The target is an APCDD1 domain-containing protein from bacteria.

Target sequence: MTTIAEIKQFIQGGEWTSLSTELRPFEDRLGTGKIQPFYVKRIFKYLPNDQFEGTIISSADPFGQMPLVQFTFKGHTVWGKEHQIAKGAFEIDYILDEAFEVTPLHPMFTDQLNQAPIKGLNKWEVNKMQDIKRKEFPLFGIKEGETVGDYDLIYIHNNMLFMGSKHVDGRGFDKPENRPTNLQVPLERK

Starting binder sequence: MEDMIDLMMYYVLRLMIKQAKNGDENSEEKAIEEYELLQQLFAARREGKDPEKFRELERKLMELVQ

This is the structural model for those sequences.
């Protein structure tokens, strides 16, 4: 697959899901020697007309049996140029202009979210979604009226979908100058 | 957003566990301080212009969540 059109057609249909829950954090950046792990499941769907849906579930256990919070993103993709080094990888931006949904899934995690009430949001309740699209959300440094996005990579090989890897220095890729330069473990079509 | 979620989980999960273990230490004033610092951390990360400030905020927050 060598063109954006071919990639877009191939990735549509079904959903692209983590092979297993994915361990976090990747590194002990502060050198404390005390790491509290959590586990992430990623689910992405690519739809016609450059639309997408993404879901991230963070759990306390490796099997996803104690989920703490779910995030659901809806919006559109913007495609850029082929990556200079990783042939077949393309620049892709995810623009969360349709939904940014947050659902706490555990009572204790819900209590933590309620420690800092946010104007324009209701009190958090377990299993009750709130959409934070274009709302102030200080926990992510998001300002009222802002539409957020990710500046990422996409690569298809052996029916696996690879997205960009997180920077080891902790930089976010919600700015185009910080687009990933490496790939993380893949998603599989289900 | 995946990286922002992971950073939030890194600190909020620790705060959750600390509160479960040390109920007497979780005054309303202390909770406000912890979350104000976390919000400052995220603002500094998104600004991205002062890595020394970001690192200092991480050290302070890690001390509070232990």
């Amino acid at each position: 697959m060598t063109t954006i059109a071919e990639i877009k057609q191939f990735i549509q249909g079904g959903e692209w899901t983590s092979l297993s829950t994915e361990l976090r954090p990747f590194e002990d950046r502060l050198g404390t020697g005390k790491i509290q792990p959590f586990y992430v499941k990623r689910i992405f769907k690519y739809l016609p007309n450059d639309q997408f849906e993404g879901t991230i579930i963070s759990s306390a256990d490796p099997f996803g049996q104690m989920p703490l919070v779910q995030f659901t993103f809806k919006g559109h993709t913007v495609w850029g140029k082929e990556h200079q080094i990783a042939k077949g990888a393309f620049e892709i931006d995810y623009i969360l202009d349709e939904a940014f949904e947050v659902t706490p899934l555990h009572p204790m995690f819900t209590d933590q979210l309620n420690q800092a009430p946010i104007k324009g949001l209701n009190k958090w309740e377990v299993n009750k979604m709130q959409d934070i699209k274009r709302k102030e959300f200080p926990l992510f440094g998001i300002k009222e009226g802002e539409t957020v996005g990710d500046y990422d990579l996409i690569y298809i090989h052996n029916n696996m979908l690879f997205m960009g890897s997180k920077h080891v220095d902790g930089r976010g890729f919600d700015k185009p100058e910080n687009r990933p330069t490496n790939l993380q473990v893949p998603l599989e079509r289900k | 957003m995946e990286d922002m979620i992971d950073l939030m989980m890194y600190y909020v999960l620790r705060l959750m566990i600390k509160q479960a273990k040390n109920g007497d230490e979780n005054s309303e004033e202390k909770a406000i301080e912890e979350y104000e610092l976390l919000q400052q951390l995220f603002a500094a990360r998104r600004e991205g212009k002062d890595p020394e400030k970001f690192r200092e905020l991480e050290r302070k927050l890690m001390e509070l969540v232990q």

All structures and binding outcomes described here come from computation rather than measurement.

With M16F in place, the target is predicted to be engaged far worse than by the starting design. In the binder's first helix, M16 lies against the target's M108, F109 and Q112, whereas the phenylalanine keeps only M108. Both side chains are hydrophobic, so the likely issue is shape: methionine can bend along an uneven surface that a rigid ring cannot follow. The starting design remains the template, the best design so far, on which the next mutant is built.

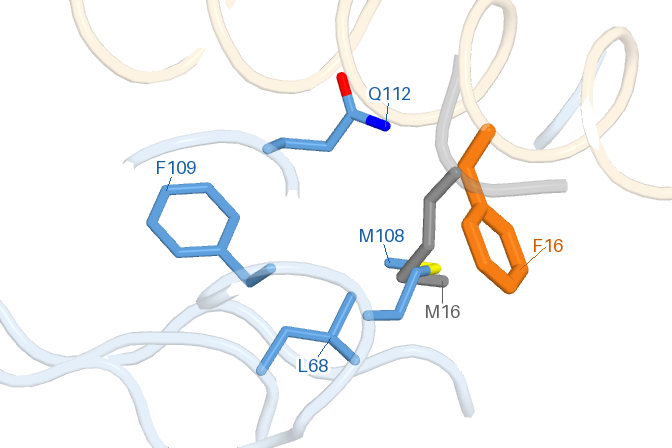
M16F beside target L68, M108, F109 and Q112, with the old side chain in gray, the new one in orange and the target's residues in blue. Here and below, any dashes link polar atoms that lie close in one sampled model; the discussion ignores those that don't recur across predictions.

Change: M8F. Predicted effect on the binder's hold on the target: tighter. M8, also in the first helix, sits among the target's F71, F109 and F140. The new ring keeps these partners and also reaches target L113 and L139. This pocket is lined with aromatic and aliphatic side chains, and phenylalanine probably fills space that methionine leaves empty. The same exchange can thus have opposite effects at different sites. M8F joins the template.

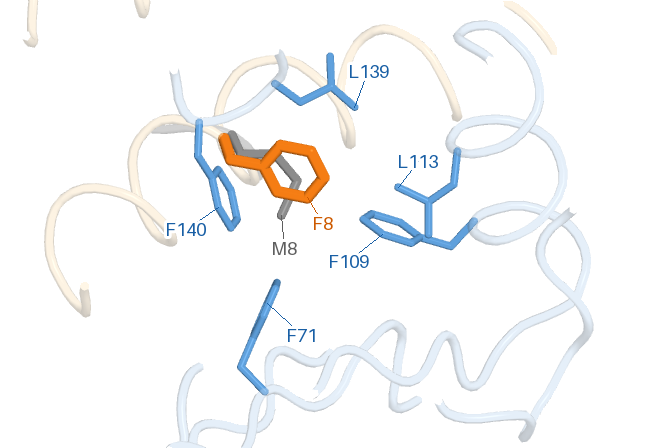
M8F among target F71, F109, L113, L139 and F140.

F8W appears detrimental to predicted binding. Tryptophan meets the same target residues as phenylalanine, so its extra bulk brings no new partner. Elsewhere along the binder, M1 loses target L96, M9 loses L68 and V12 loses Q112. A plausible reading is that the pocket is already full and the larger ring nudges the helix out of place. The template keeps F8.

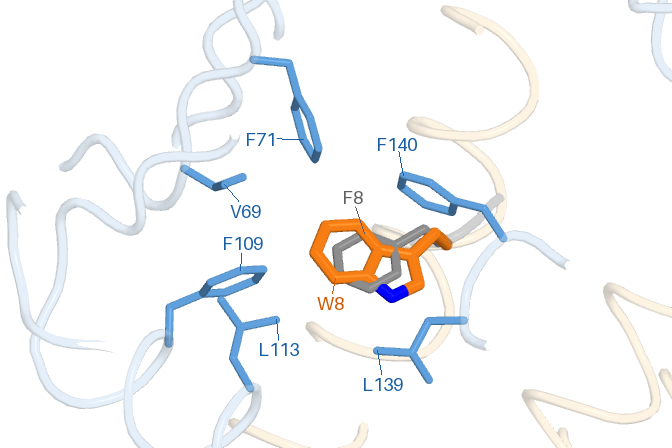
F8W with target V69, F71, F109, L113, L139 and F140.

Let's talk about F42Q. It is predicted to help binding to the target. F42, in the binder's second helix, rests on L139 and F140 in a target loop. Glutamine preserves that packing and adds a hydrogen bond to the backbone of L139. Loops often leave backbone groups unpaired, and an amide can satisfy one where a phenyl ring cannot, which may explain the gain. The binder's M1 also shifts, trading target F100 and V148 for F44 and Y94. F42Q is carried forward.

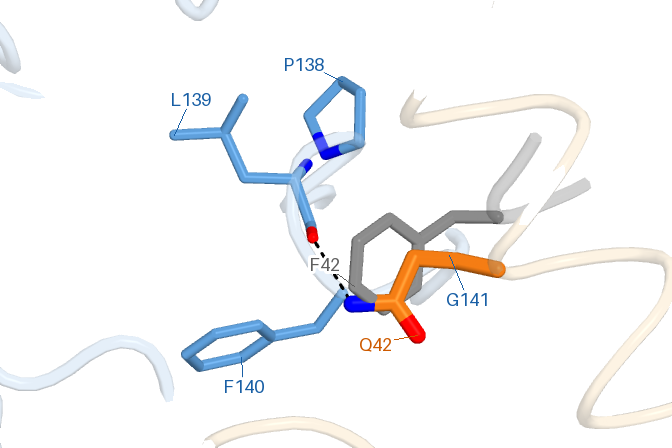
F42Q beside target P138, L139, F140 and G141.

Bottom line on M4Q with Y10R: poorer predicted binding. Both substitutions fall in the first helix. Binder M4 touches the target's F100 and F140; glutamine keeps F140 and forms a hydrogen bond with target D174, but gives up F100. Binder Y10 lies against target P25 and F38, while the arginine loses both and comes near the target's positively charged R29. Lost hydrophobic packing and charge repulsion are both plausible costs, and this mutant alone cannot separate them. Neither substitution is kept.

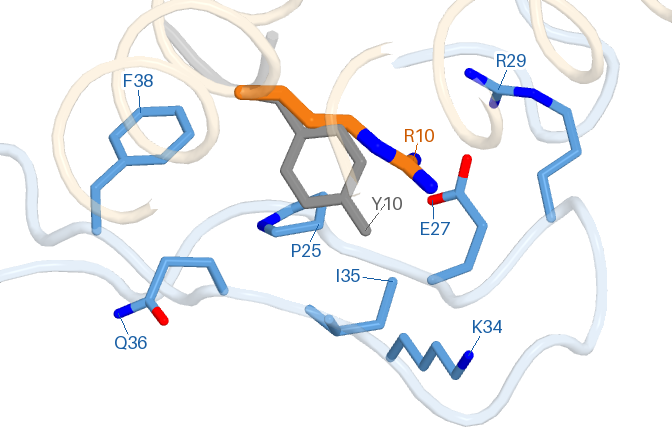
Y10R with target P25, E27, R29, K34, I35, Q36 and F38.

With V12M in place, the target is predicted to be engaged about as well as by the template. V12, in the first helix, touches target F109 and Q112, and the longer methionine extends to L113 and L139 as well. The binder's F8 already covers those leucines, so there may be little left to gain by burying them further. The template retains valine.

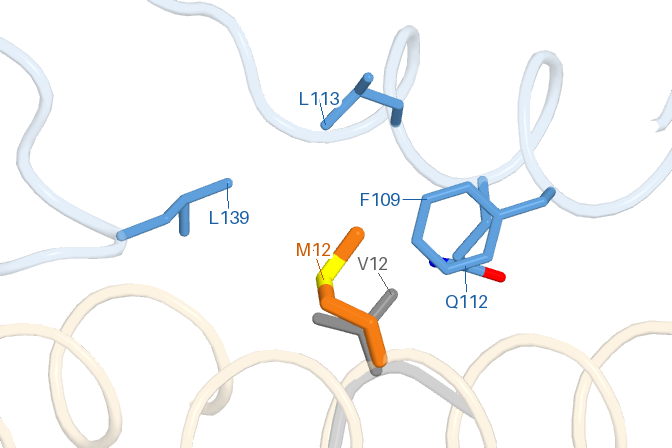
V12M beside target F109, Q112, L113 and L139.

Change: Y11E together with L15Y. Predicted effect on the binder's hold on the target: much looser. In the first helix, Y11 only grazes target L30, and glutamate finds no lasting partner. Position 15 touches target Q112 as either leucine or tyrosine. These small local differences do not explain so large a drop. Nearby, binder Y10 loses target F38, L13 loses Q36, and R14 loses its hydrogen bond to the backbone of K34. The helix may be sitting differently, though neither substitution can be singled out. Both are dropped.

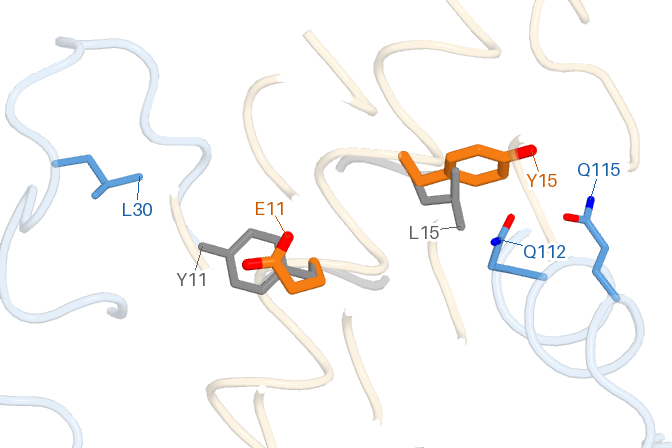
L15Y and Y11E with target L30, Q112 and Q115.

The pairing of Q19I with L38W appears strongly detrimental to predicted binding. Q19, late in the first helix, hydrogen-bonds to target Q115; isoleucine cannot do so and merely brushes Q112. In the second helix, L38 has a slight contact with target L139, and tryptophan makes no stable contact with the target at all. The lost hydrogen bond could matter, or the bulky ring could disturb the packing of the binder's own helices. The template is unchanged.

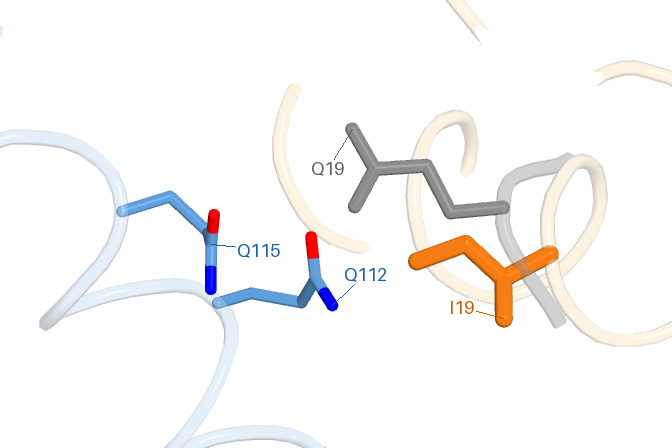
Q19I near target Q112 and Q115.

Let's talk about E2R with Y10V. The pair leaves predicted binding about where it was. At the start of the first helix, E2 forms a salt bridge with target R42 and a hydrogen bond with Q184. Arginine faces a like charge in R42, but forms salt bridges with target D150 and D152 and lies against I56 and F173. Since the target offers both charges here, one set of partners may simply replace another. Valine at binder position 10 keeps target P25 and loses F38. The two substitutions could also offset each other, and neither is adopted.

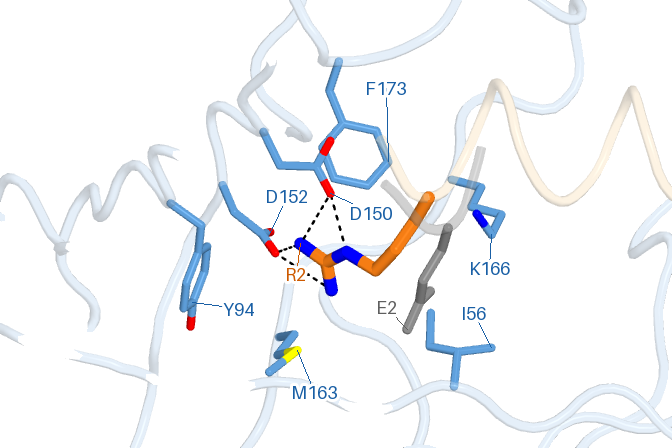
E2R with target I56, Y94, D150, D152, M163, K166 and F173.

Bottom line on Y10R alone: predicted binding essentially unaffected. The arginine loses tyrosine's contact with target F38 but keeps P25, and it gains a salt bridge and a backbone hydrogen bond with target E27. It also lies near the target's positive R29 and K166, so gains and costs may cancel. This makes M4Q the likelier cause of the earlier loss with M4Q and Y10R, although the arginine sits differently in the two mutants. Y10 stays.

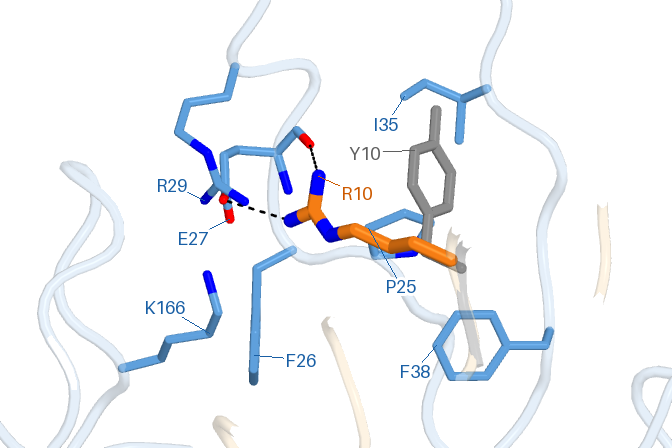
Y10R with target P25, F26, E27, R29, I35, F38 and K166.

With Q19E in place, the modelled grip on the target is about the same as the template's. Like isoleucine before it, glutamate loses the hydrogen bond to target Q115 and makes only a glancing contact with Q112. That bond therefore seems dispensable. The large loss with Q19I and L38W more likely comes from the tryptophan, or from something particular to isoleucine. The template keeps Q19.

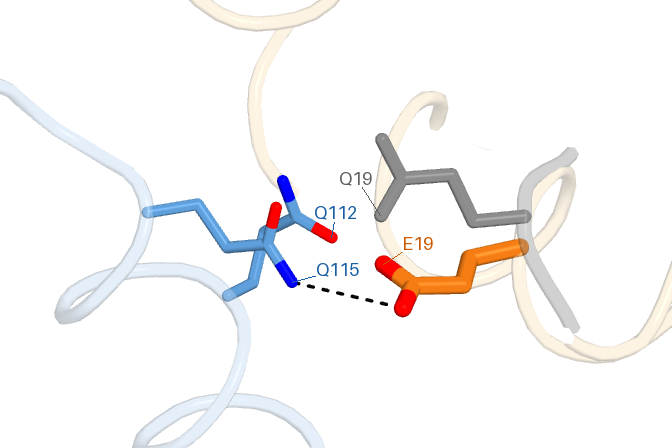
Q19E near target Q112 and Q115.

Change: Y35K. Predicted effect on the binder's hold on the target: neither tighter nor looser. Y35, in the second helix, hydrogen-bonds to both the side chain and the backbone of target Q112 and touches Q115, A116 and L139. Lysine retains only A116 and L139, presumably through the hydrocarbon part of its side chain. Meanwhile, binder Q19 picks up a hydrogen bond to Q112, and binder M16 and A20 reach target L68 and M108, respectively, which may compensate. The substitution is not carried forward.

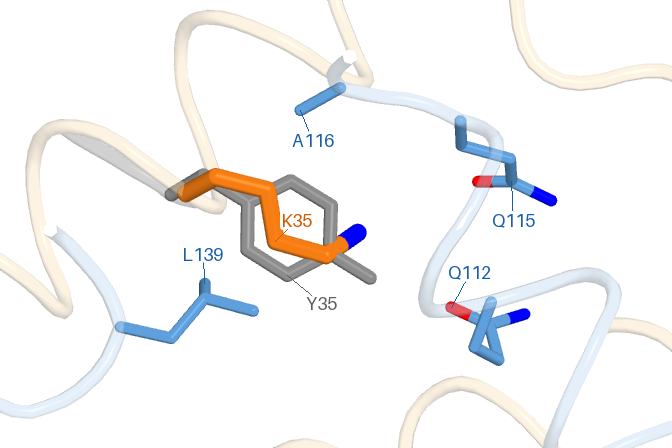
Y35K beside target Q112, Q115, A116 and L139.

R55H appears inconsequential for predicted binding. In the binder's third helix, R55 hardly reaches target L30, while histidine settles against it. A modest gain in packing on this loop residue seems too small to matter, and the template keeps R55.

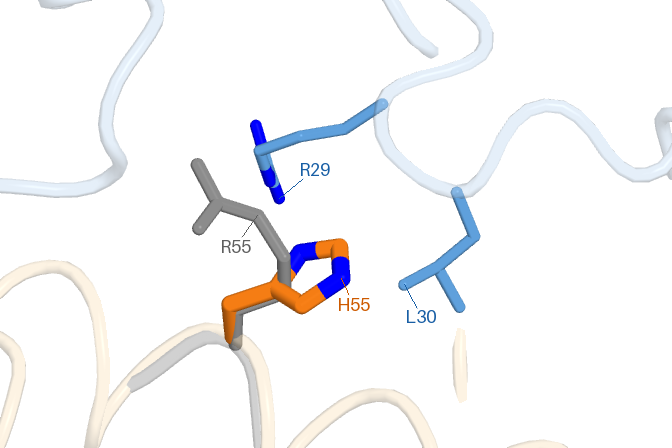
R55H near target R29 and L30.

Let's talk about A43R with E58D. Together they are predicted to strengthen binding. A43, in the second helix, has no persistent target contact, whereas arginine is long enough to lie against the target's G141 and K143. In the third helix, the shorter aspartate preserves both the salt bridge to target R29 and the contact with L30 that glutamate makes. The added reach at position 43 is the more visible change, but a better-placed salt bridge could also contribute, and neither substitution is tested alone. Both join the template.

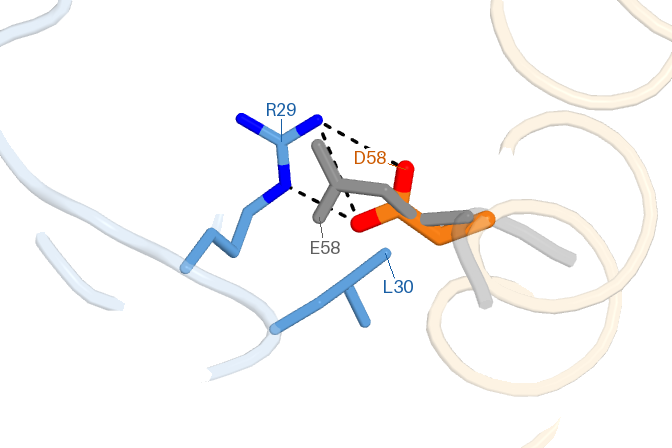
E58D beside target R29 and L30.

Bottom line on Q39F: no real change in predicted binding. Q39, in the second helix, touches target P138. Phenylalanine keeps that contact and adds G141 and K143, while binder R43 gains a salt bridge with target E146. R43 already covers G141 and K143, so the ring may be largely redundant. The template retains Q39.

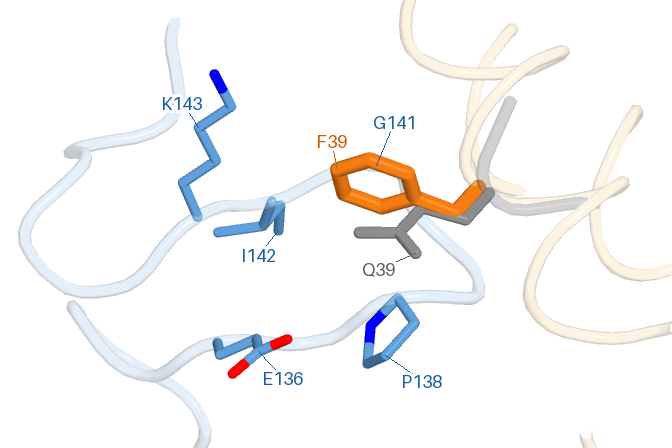
Q39F with target E136, P138, G141, I142 and K143.

The best design overall carries M8F, F42Q, A43R and E58D. It is predicted to bind far better than the starting design, and its interface is modelled with confidence.

Final binder sequence: MEDMIDLFMYYVLRLMIKQAKNGDENSEEKAIEEYELLQQLQRARREGKDPEKFRELDRKLMELVQ

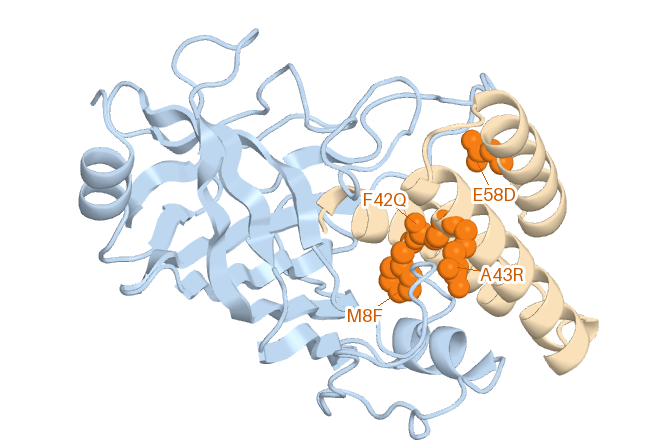
The whole final complex, with the target in pale blue, the binder in pale orange and the side chains that differ from the start as orange spheres.

For this target, the predictions favor a first helix whose hydrophobic face fits the surface closely. Binder position 8 does best with phenylalanine, which sits among target F71, F109, L113, L139 and F140; methionine seems too small there and tryptophan too large. Position 16 prefers flexible methionine to a phenyl ring against target M108, F109 and Q112. Position 4, beside target F100 and F140, is probably best kept hydrophobic. Binder M1, I5, M9 and L13 complete this face, though their alternatives are untested.

Along the target loop from P138 to K143, the predictions favor glutamine at binder position 42, where it both packs and hydrogen-bonds to the backbone. They also favor, as a pair, arginine at 43 against that loop and aspartate at 58 opposite target R29. Binder positions 10, 12, 19, 35, 39 and 55 tolerate the single substitutions tried without a predicted gain, so extra contacts alone are no guarantee of improvement. Besides tryptophan at 8 and phenylalanine at 16, the changes to avoid are Y11E with L15Y, Q19I with L38W and, less costly, M4Q with Y10R.